# Reshaping a Nanobody Interface on a Bacterial Arginine–tRNA Ligase

The target was a bacterial arginine–tRNA ligase, the enzyme that attaches arginine to its matching tRNA; the sequence shown may be only one domain of it. The binder was a nanobody of 114 residues. Every structure and every binding outcome described here was computed, not measured at the bench.

Target sequence: MLALVGDTAPYLQYAYSRIRSVFRRAGTAARPDAPVLLTEPAERALAIELLGFAAVVAEVEWSLEFHRLAGYLHRLATTFSAFYERCPVLRAPDELRESRLLLAELTARTLRHGLHLLGIRTVRRM

The site lay mostly on helices. Target residues Tyr11, Tyr14 and Tyr84 offered aromatic surface, while Arg18, Arg24 and Arg25 gave it a strong positive charge. A nearby loop, from Cys87 to Arg91, added exposed backbone and another arginine.

Starting nanobody sequence: QVQLQESGGGLVQAGGSLRLSCAASGSVSSDDDMGWYRQAPGKQREFVAISKDEELYYAGSVKGRFTISRDNAKNTVYLQMNSLEPEDTAVYYCNVDPDFRMYWGQGTQVTVSA

The predicted pose of the binder on its target:
Amino acid sequence: MLALVGDTAPYLQYAYSRIRSVFRRAGTAARPDAPVLLTEPAERALAIELLGFAAVVAEVEWSLEFHRLAGYLHRLATTFSAFYERCPVLRAPDELRESRLLLAELTARTLRHGLHLLGIRTVRRM
Amino acid sequence: QVQLQESGGGLVQAGGSLRLSCAASGSVSSDDDMGWYRQAPGKQREFVAISKDEELYYAGSVKGRFTISRDNAKNTVYLQMNSLEPEDTAVYYCNVDPDFRMYWGQGTQVTVSA
């Protein structure tokens, strides 16, 4: 269990840093009230993974199987990378770009929250 | 529009060392993330080491044994691999990742015999 978490942590920290780079390049923050537009399969897949966080945390709270949380976060990061490759964010039309930036922000927050629960710090520089 | 050429792979006994190189050409910038992933037979490609914004990220399984370094003047990234173990056997892929548009090399085989 601890070995699995240790092998996963640097990748999750890198994934978080990559998402922060998106916002640095965009020069803006996500609008928290932006409408969510799921026009592509990769967007729907990411949204579904994001919705799973609360259930995973609740389950881990009872089971104390923290490797399940680490596994979820790894899957989320992988799903985000697939989404970002297939669904241009910064070049998308206004409403779609706002939606995709919101999905990116939600992913970053979920990764940060999940890493915090695992006792793993997220830092701007490693 | 981006071309990546890996070199330095080969066969080595456990405990040995190899140094991988990857030269990038085309539309690349010194600001673009560069790094190494690997894929063993029947497994998914996995992260090994990344150079991003002068920060270095290592997979836990290679930290302390592998060192990534970068020569921005040549757009070249290196992976020094020490204390190699049979579990390090894989095809190693160079990666340039400008804004999540991932470019991959053809890969170089590293085989570590017991």

Both chains are numbered sequentially from their first residue. In the starting model, CDR2 lay near target Tyr14, and CDR3 reached toward the arginines and Tyr84. Below, "the parent sequence" means the best design so far, to which each new substitution was made.

## 1. Tyr57Val

Tyr57, in CDR2 of the binder, packed against target residues Gln13, Tyr14 and Met126. The substitution replaced its aromatic ring with a small aliphatic side chain. The mutant was strongly disfavored by the calculation, and the parent sequence was kept. The model could not place valine reliably, so no new contacts can be described. A likely reason is the loss of aromatic surface beside Tyr14.

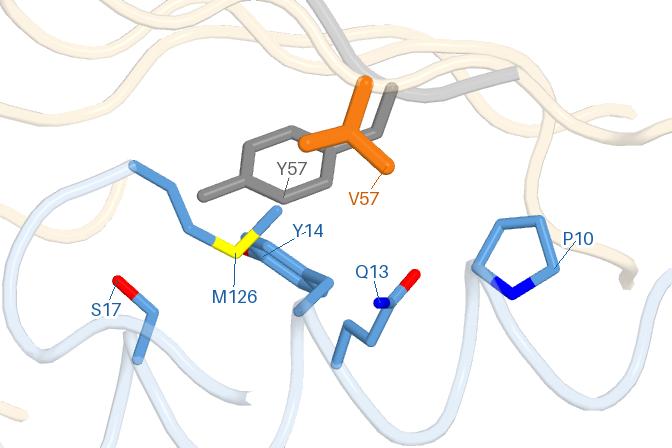
Close-up of Tyr57Val, with the old side chain gray, the new one orange, and target residues including Gln13, Tyr14 and Met126 blue. Throughout, dashed lines are the polar contacts of just the one model drawn; a bond that most other predictions lack is treated as absent in the text.

## 2. Ile50Leu/Phe100Trp

Ile50, in CDR2, packed on target Tyr14. Phe100, in CDR3, sat among target Arg18, Val22, Phe80 and Tyr84. This mutant changed the shape of one aliphatic residue and enlarged one aromatic residue. Together the substitutions were predicted to weaken binding greatly, so neither was carried forward. No dependable pose emerged for either new side chain. Altered size and shape may have disturbed the packing, but the pair cannot show which change mattered.

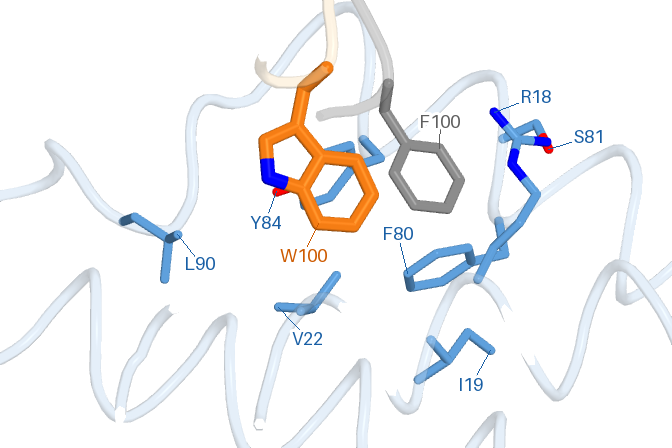
Close-up of Phe100Trp, laid onto the earlier design's pose, near target residues Arg18, Val22, Phe80 and Tyr84.

## 3. Asp33Pro

Asp33, in CDR1, hydrogen-bonded to target Tyr14. Proline gave up both the charge and that hydrogen bond. The substitution was expected to help, and Asp33Pro joined the parent sequence. Pro33 now packed on Tyr14, while the binder's Lys52 gained a hydrogen bond to the backbone of target Ser17. The nonpolar proline probably suited the aromatic surface of Tyr14.

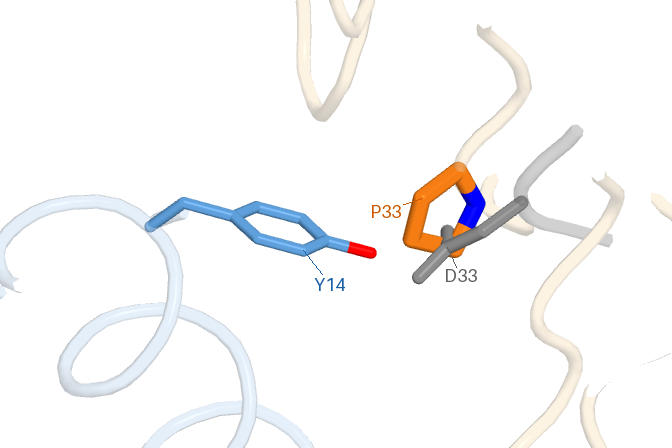
Close-up of Asp33Pro beside target residue Tyr14.

## 4. Phe100Glu

Phe100 still filled the region around target Arg18, Val22, Phe80 and Tyr84, and now touched Ser81 too. Glutamate replaced this aromatic side chain with a negatively charged one. Binding was predicted to weaken, though less drastically than in the first two mutants, and the parent sequence stood. Glu100 packed on Tyr84, Pro88, Val89 and Leu90, and its side chain hydrogen-bonded to the backbone of Val89 and Leu90. These contacts look reasonable, so they do not by themselves explain the result.

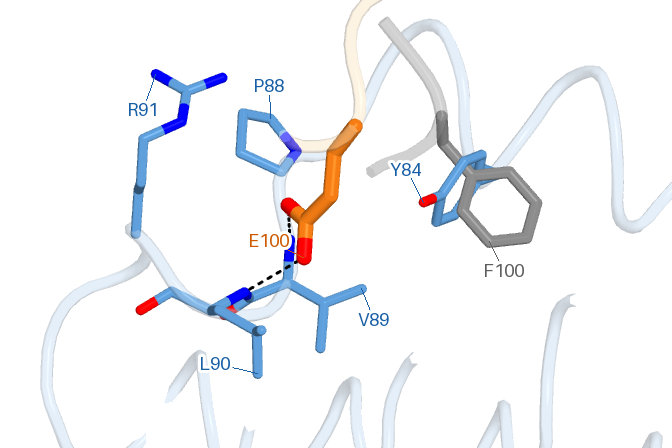
Close-up of Phe100Glu, with the old binder laid onto the new pose, near target residues Tyr84, Pro88, Val89 and Leu90.

## 5. Asp97Ala

Asp97, in CDR3, formed a salt bridge with target Arg18 and a hydrogen bond to target Tyr14. Alanine could supply neither. The calculation strongly disfavored the substitution, and Asp97 was retained. The mutant had no trustworthy placement from which to read contacts. Loss of the negative charge opposite Arg18 is the likeliest reason.

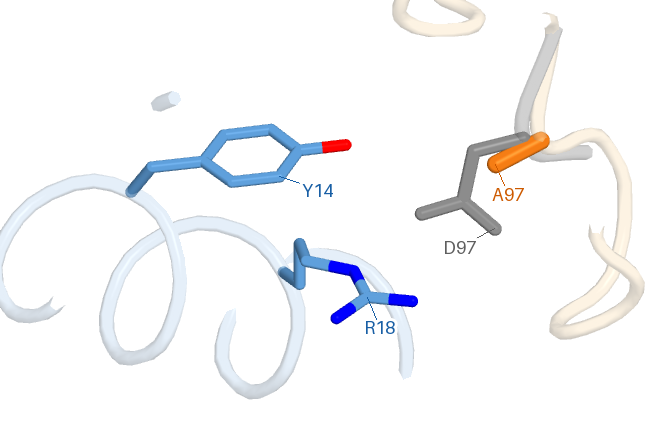
Close-up of Asp97Ala, laid onto the earlier design's pose, near target residues Tyr14 and Arg18.

## 6. Asp97Ser/Phe100Val

This mutant changed two CDR3 positions at once. Asp97 bridged to target Arg18 and hydrogen-bonded to Tyr14; Phe100 packed on Arg18, Val22, Phe80, Ser81 and Tyr84. Serine kept polarity without charge, and valine kept a nonpolar character without the ring. The pair was expected to hurt badly, and the parent sequence was unchanged. Neither new residue settled into a credible position. Losing Asp97's charge may have contributed, but the effects of the two substitutions cannot be separated.

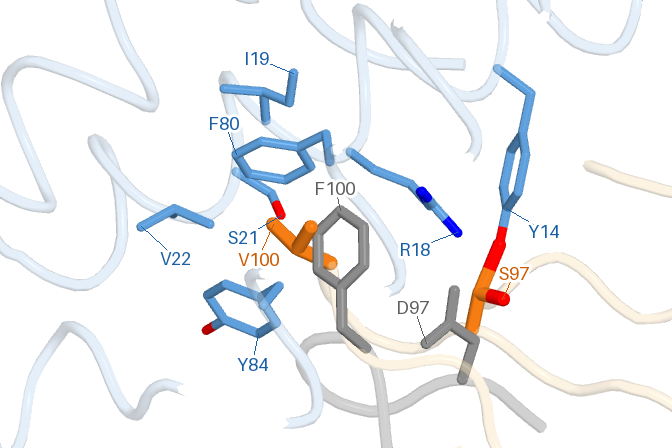
Close-up of Asp97Ser/Phe100Val near target residues Tyr14, Arg18, Phe80 and Tyr84.

## 7. Tyr58Leu

Tyr58, in CDR2, sat at the margin of the interface, with only a glancing contact to target Pro10. Leucine removed the ring and its hydroxyl group. This mutant was predicted to strengthen binding, and Tyr58Leu was carried forward. Leu58 touched Pro10 just as slightly as tyrosine had, so the contacts offer no explanation for the gain.

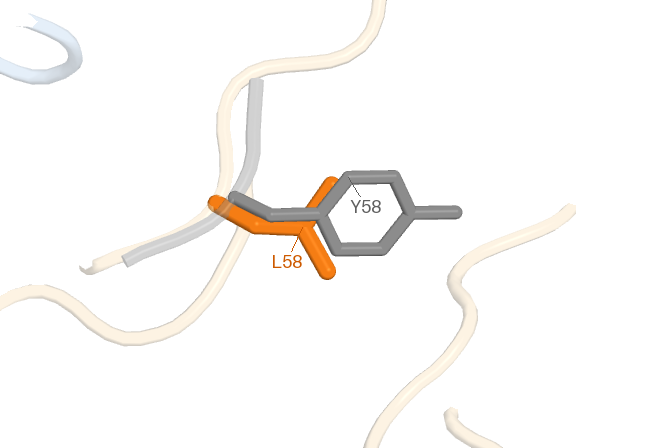
Close-up of Tyr58Leu, where no target residue is close enough to be drawn.

## 8. Ser29Ala/Phe100Asn

Ser29, in CDR1, had no lasting contact with the target. Phe100 was still packed among Arg18, Val22, Phe80, Ser81 and Tyr84. The mutant made the first position nonpolar and the second polar but uncharged. It was favored by the calculation, and both substitutions entered the parent sequence.

Ala29 remained without a lasting contact. Asn100 packed on target Tyr84, its side chain hydrogen-bonded to the backbone of Tyr84 and Val89, and its own backbone hydrogen-bonded to Arg91. Elsewhere, binder Asp32 gained a salt bridge with Arg25, Phe47 packed on Tyr14, and Asp97 exchanged its hydrogen bond to Tyr14 for one to Tyr84. Asp99 lost its contacts with Tyr84. The polar amide of Asn100 probably suited the exposed backbone, although the paired design leaves its share of the gain unproven.

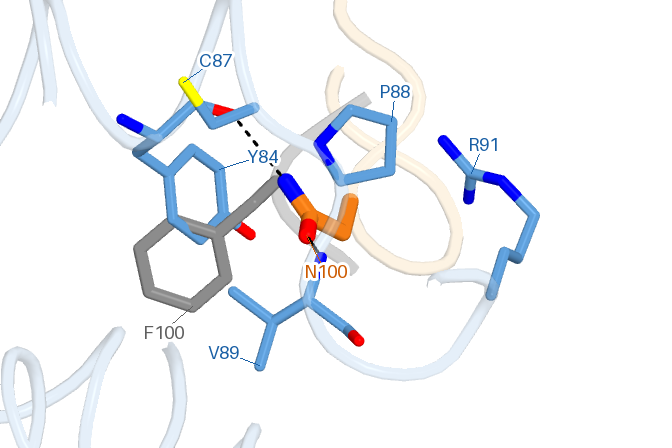
Close-up of Phe100Asn, with the old binder laid onto the new pose, near target residues Tyr84, Val89 and Arg91.

## 9. Tyr57Ser/Asn100His

Tyr57 packed on target Gln13 and Tyr14, while Asn100 held its hydrogen bonds to Tyr84, Val89 and Arg91. Serine was much smaller than tyrosine; histidine brought a ring in place of asparagine's amide. Together they were predicted to weaken binding severely, and both parent residues stayed. The model gave no reliable arrangement for the new side chains. Loss of Tyr57's aromatic surface is a plausible cause, but histidine's part remains unknown.

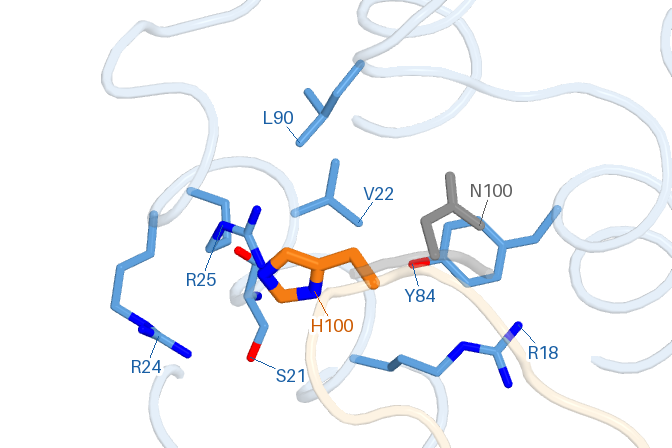
Close-up of Asn100His near target residues Arg18, Arg25, Tyr84 and Leu90.

## 10. Asp97Leu/Asn100Met

Asp97 now combined its salt bridge to target Arg18 with a hydrogen bond and packing at Tyr84. Asn100 bonded to the Tyr84 and Val89 backbone and, through its own backbone, to Arg91. Both replacements were nonpolar. The calculation disfavored the mutant by a wide margin, leaving the parent sequence in place. New contacts could not be assigned with any confidence. The two nonpolar side chains could not replace the lost charge and polar side-chain bonds, which probably mattered, though not in separable shares.

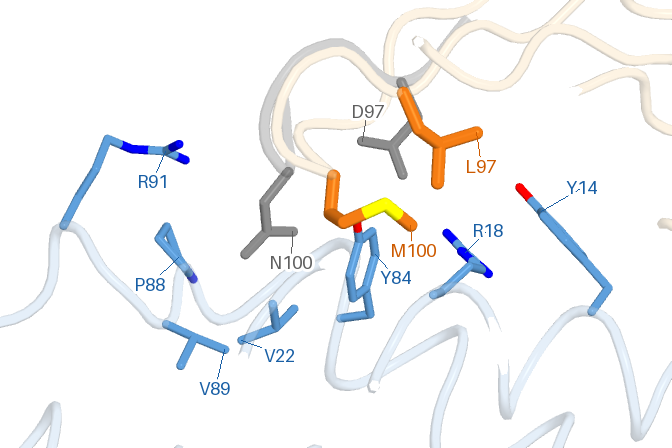
Close-up of Asp97Leu/Asn100Met, laid onto the earlier design's pose, near target residues Arg18, Tyr84, Val89 and Arg91.

## 11. Asp99Ser/Arg101Lys

Asp99, in CDR3, formed a salt bridge with target Arg25, packed on it, and made a backbone hydrogen bond to Arg91. Arg101 packed on Arg91 despite their like charges. Serine removed a negative charge; lysine preserved a positive one. The pair was expected to hurt greatly, so neither substitution was accepted. Ser99 kept only marginal contact with Arg25 and Arg91, and Lys101 had no stable contact. Asn100 also lost its side-chain bonds to the target backbone, and Phe47 its packing on Tyr14. Losing Asp99's charge is a likely contributor, but Arg101Lys was not tested separately.

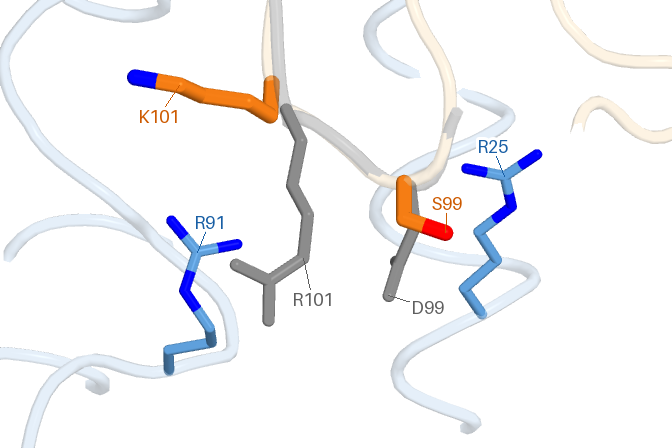
Close-up of Asp99Ser/Arg101Lys near target residues Arg25 and Arg91.

## 12. Pro33Phe/Asn100Leu

Pro33 packed on target Tyr14, and Asn100 kept its hydrogen bonds along Tyr84, Val89 and Arg91. The mutant placed a large aromatic residue at the first position and an aliphatic one at the second. It was predicted to be a much weaker binder, and the parent sequence remained. Phe33 reached Tyr14, Ser17 and Arg18, while Leu100 packed on Val22 and Tyr84. Glu55 gained a hydrogen bond to Ser17, but Lys52 lost its own there, and both Lys52 and Phe47 lost packing on Tyr14. More nonpolar contact apparently did not compensate for the lost polar bonds; the blame cannot be divided between the substitutions.

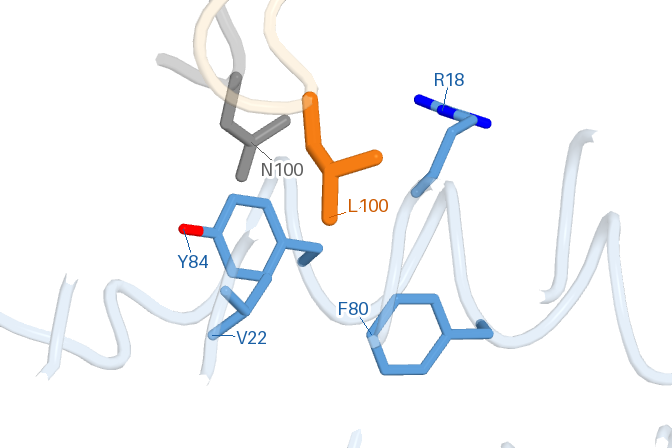
Close-up of Asn100Leu, with the old binder laid onto the new pose, near target residues Arg18, Val22, Phe80 and Tyr84.

## 13. Ile50Pro/Asn100Pro

Ile50 packed on target Tyr14, and Asn100 bonded to Tyr84, Val89 and Arg91 as before. Proline, a rigid residue, replaced both. This double substitution was strongly disfavored by the calculation, and the parent sequence was retained. No convincing pose was available for either proline. At position 100, proline lacked the polar side chain that had served the target backbone, a likely but not isolated reason.

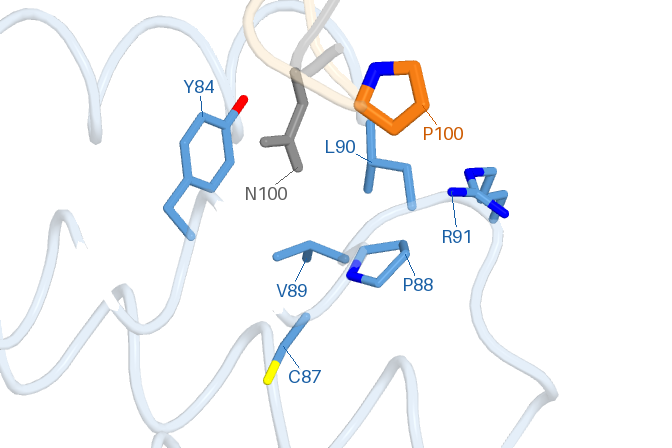
Close-up of Asn100Pro near target residues Tyr84, Pro88, Val89 and Arg91.

## 14. Ile50Leu/Lys52Leu

Ile50 packed on target Tyr14. Lys52, also in CDR2, packed on Tyr14 and Ser17 and hydrogen-bonded to Ser17 and Ser21, although target Arg24 carried a like charge nearby. Leucine at both positions left only nonpolar side chains. A large loss of binding was predicted, and both parent residues were kept. The new contacts could not be resolved. Leucine's inability to hydrogen-bond to the two serines may explain part of the loss, with Ile50Leu's share uncertain.

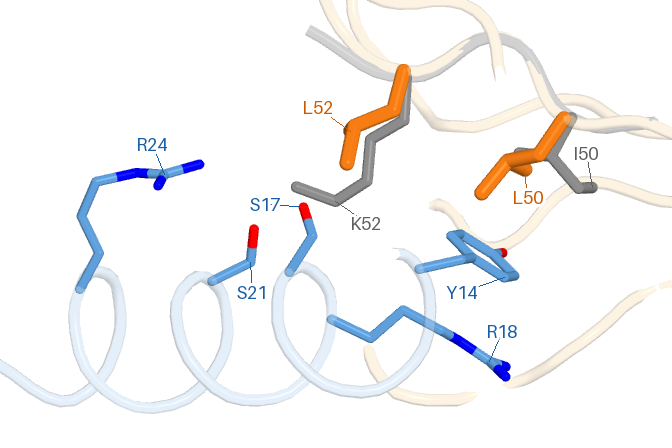
Close-up of Ile50Leu/Lys52Leu, laid onto the earlier design's pose, near target residues Tyr14, Ser17, Ser21 and Arg24.

## 15. Pro98Val/Asn100Gln

Pro98, in CDR3, only grazed target Arg25. Asn100 packed on Tyr84 and bonded to the backbone of Tyr84 and Val89, with its own backbone bonded to Arg91. Valine changed one nonpolar residue for another, and glutamine lengthened the side chain while keeping its amide. The mutant was expected to help, and both substitutions became part of the parent sequence.

Val98 had no lasting target contact. Gln100 hydrogen-bonded to the backbone of Tyr84, Cys87 and Val89 and packed on Tyr84 and Pro88. Asp99 gained a salt bridge with Arg91, while Phe47, Lys52 and Trp104 each lost a contact elsewhere. Glutamine's longer amide side chain probably helped it reach more of the loop, though Pro98Val may also have contributed.

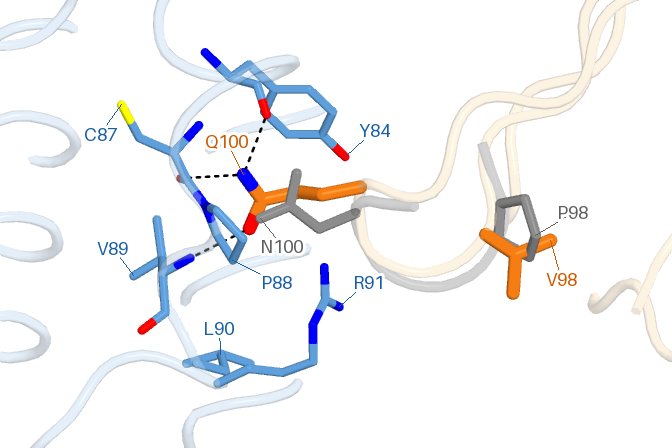
Close-up of Pro98Val/Asn100Gln near target residues Tyr84, Cys87, Pro88 and Val89.

## 16. Asp31Gly

Asp31, in CDR1, formed salt bridges with target Arg24 and Arg25. Glycine removed its entire side chain. The calculation found essentially no change, so the parent sequence was left as it was. Gly31 had no stable contact, while Asp99 gained packing on Arg25. Other binder aspartates still faced Arg25, which may have cushioned the loss.

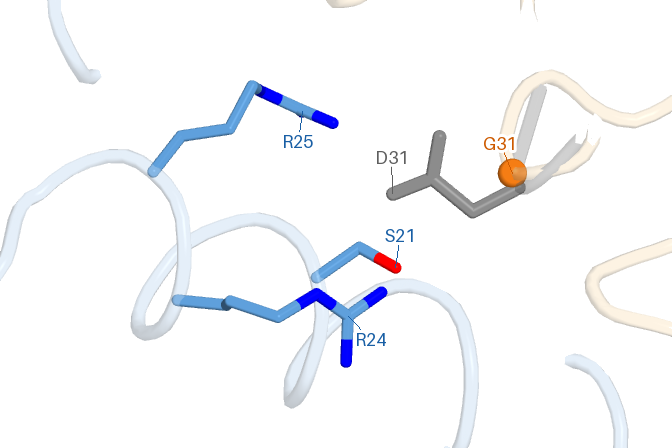
Close-up of Asp31Gly near target residues Ser21, Arg24 and Arg25.

## The final design

The overall best was the mutant from the fifteenth trial. It carried Ser29Ala, Asp33Pro, Tyr58Leu, Pro98Val and Phe100Gln relative to the start, and was predicted to bind far more strongly.

Final nanobody sequence: QVQLQESGGGLVQAGGSLRLSCAASGSVASDDPMGWYRQAPGKQREFVAISKDEELYLAGSVKGRFTISRDNAKNTVYLQMNSLEPEDTAVYYCNVDVDQRMYWGQGTQVTVSA

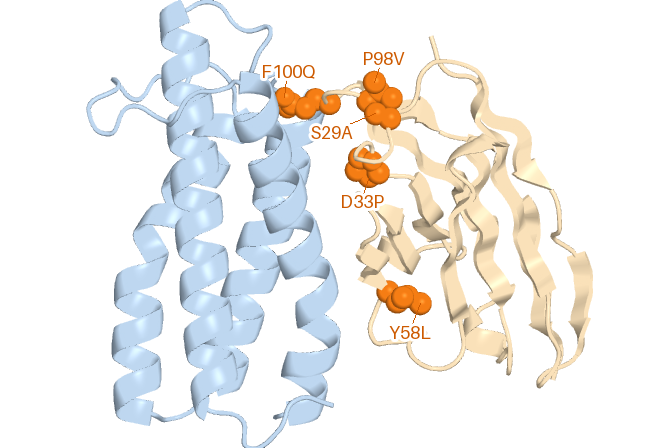
The whole final complex, with the target pale blue, the binder pale orange, and the side chains that differ from the start shown as orange spheres.

## What this target wants from a binder

The predictions favor acidic side chains facing the target's arginines. Asp97, opposite Arg18, had the clearest support: alanine alone was strongly disfavored, and serine and leucine failed in paired mutants. Asp99, opposite Arg25 and Arg91, also appeared important, though it was tested only alongside Arg101Lys. Asp31 seemed more dispensable.

Around target Tyr14, the predictions favor tyrosine at position 57 and a compact, nonpolar proline at 33. Ile50 and Lys52 are best kept, but their individual importance was not isolated. Lysine at 52 offers hydrogen bonds to Ser17 and Ser21 that leucine cannot.

At position 100, the favored choice is an uncharged amide side chain that can bond to the backbone of Tyr84 and the nearby loop. Asparagine and glutamine both appeared in improved mutants, though always with a partner substitution. Glutamate was disfavored despite bonding to the loop, so hydrogen bonds alone were not enough. The nonpolar replacements and histidine also fared poorly, but only in combinations.

The main things to avoid are removing the charge at 97, shrinking the aromatic residue at 57, and assuming that more nonpolar contact will repay lost polar bonds. Positions 29, 58 and 98 accepted nonpolar replacements, but their few contacts do not reveal why.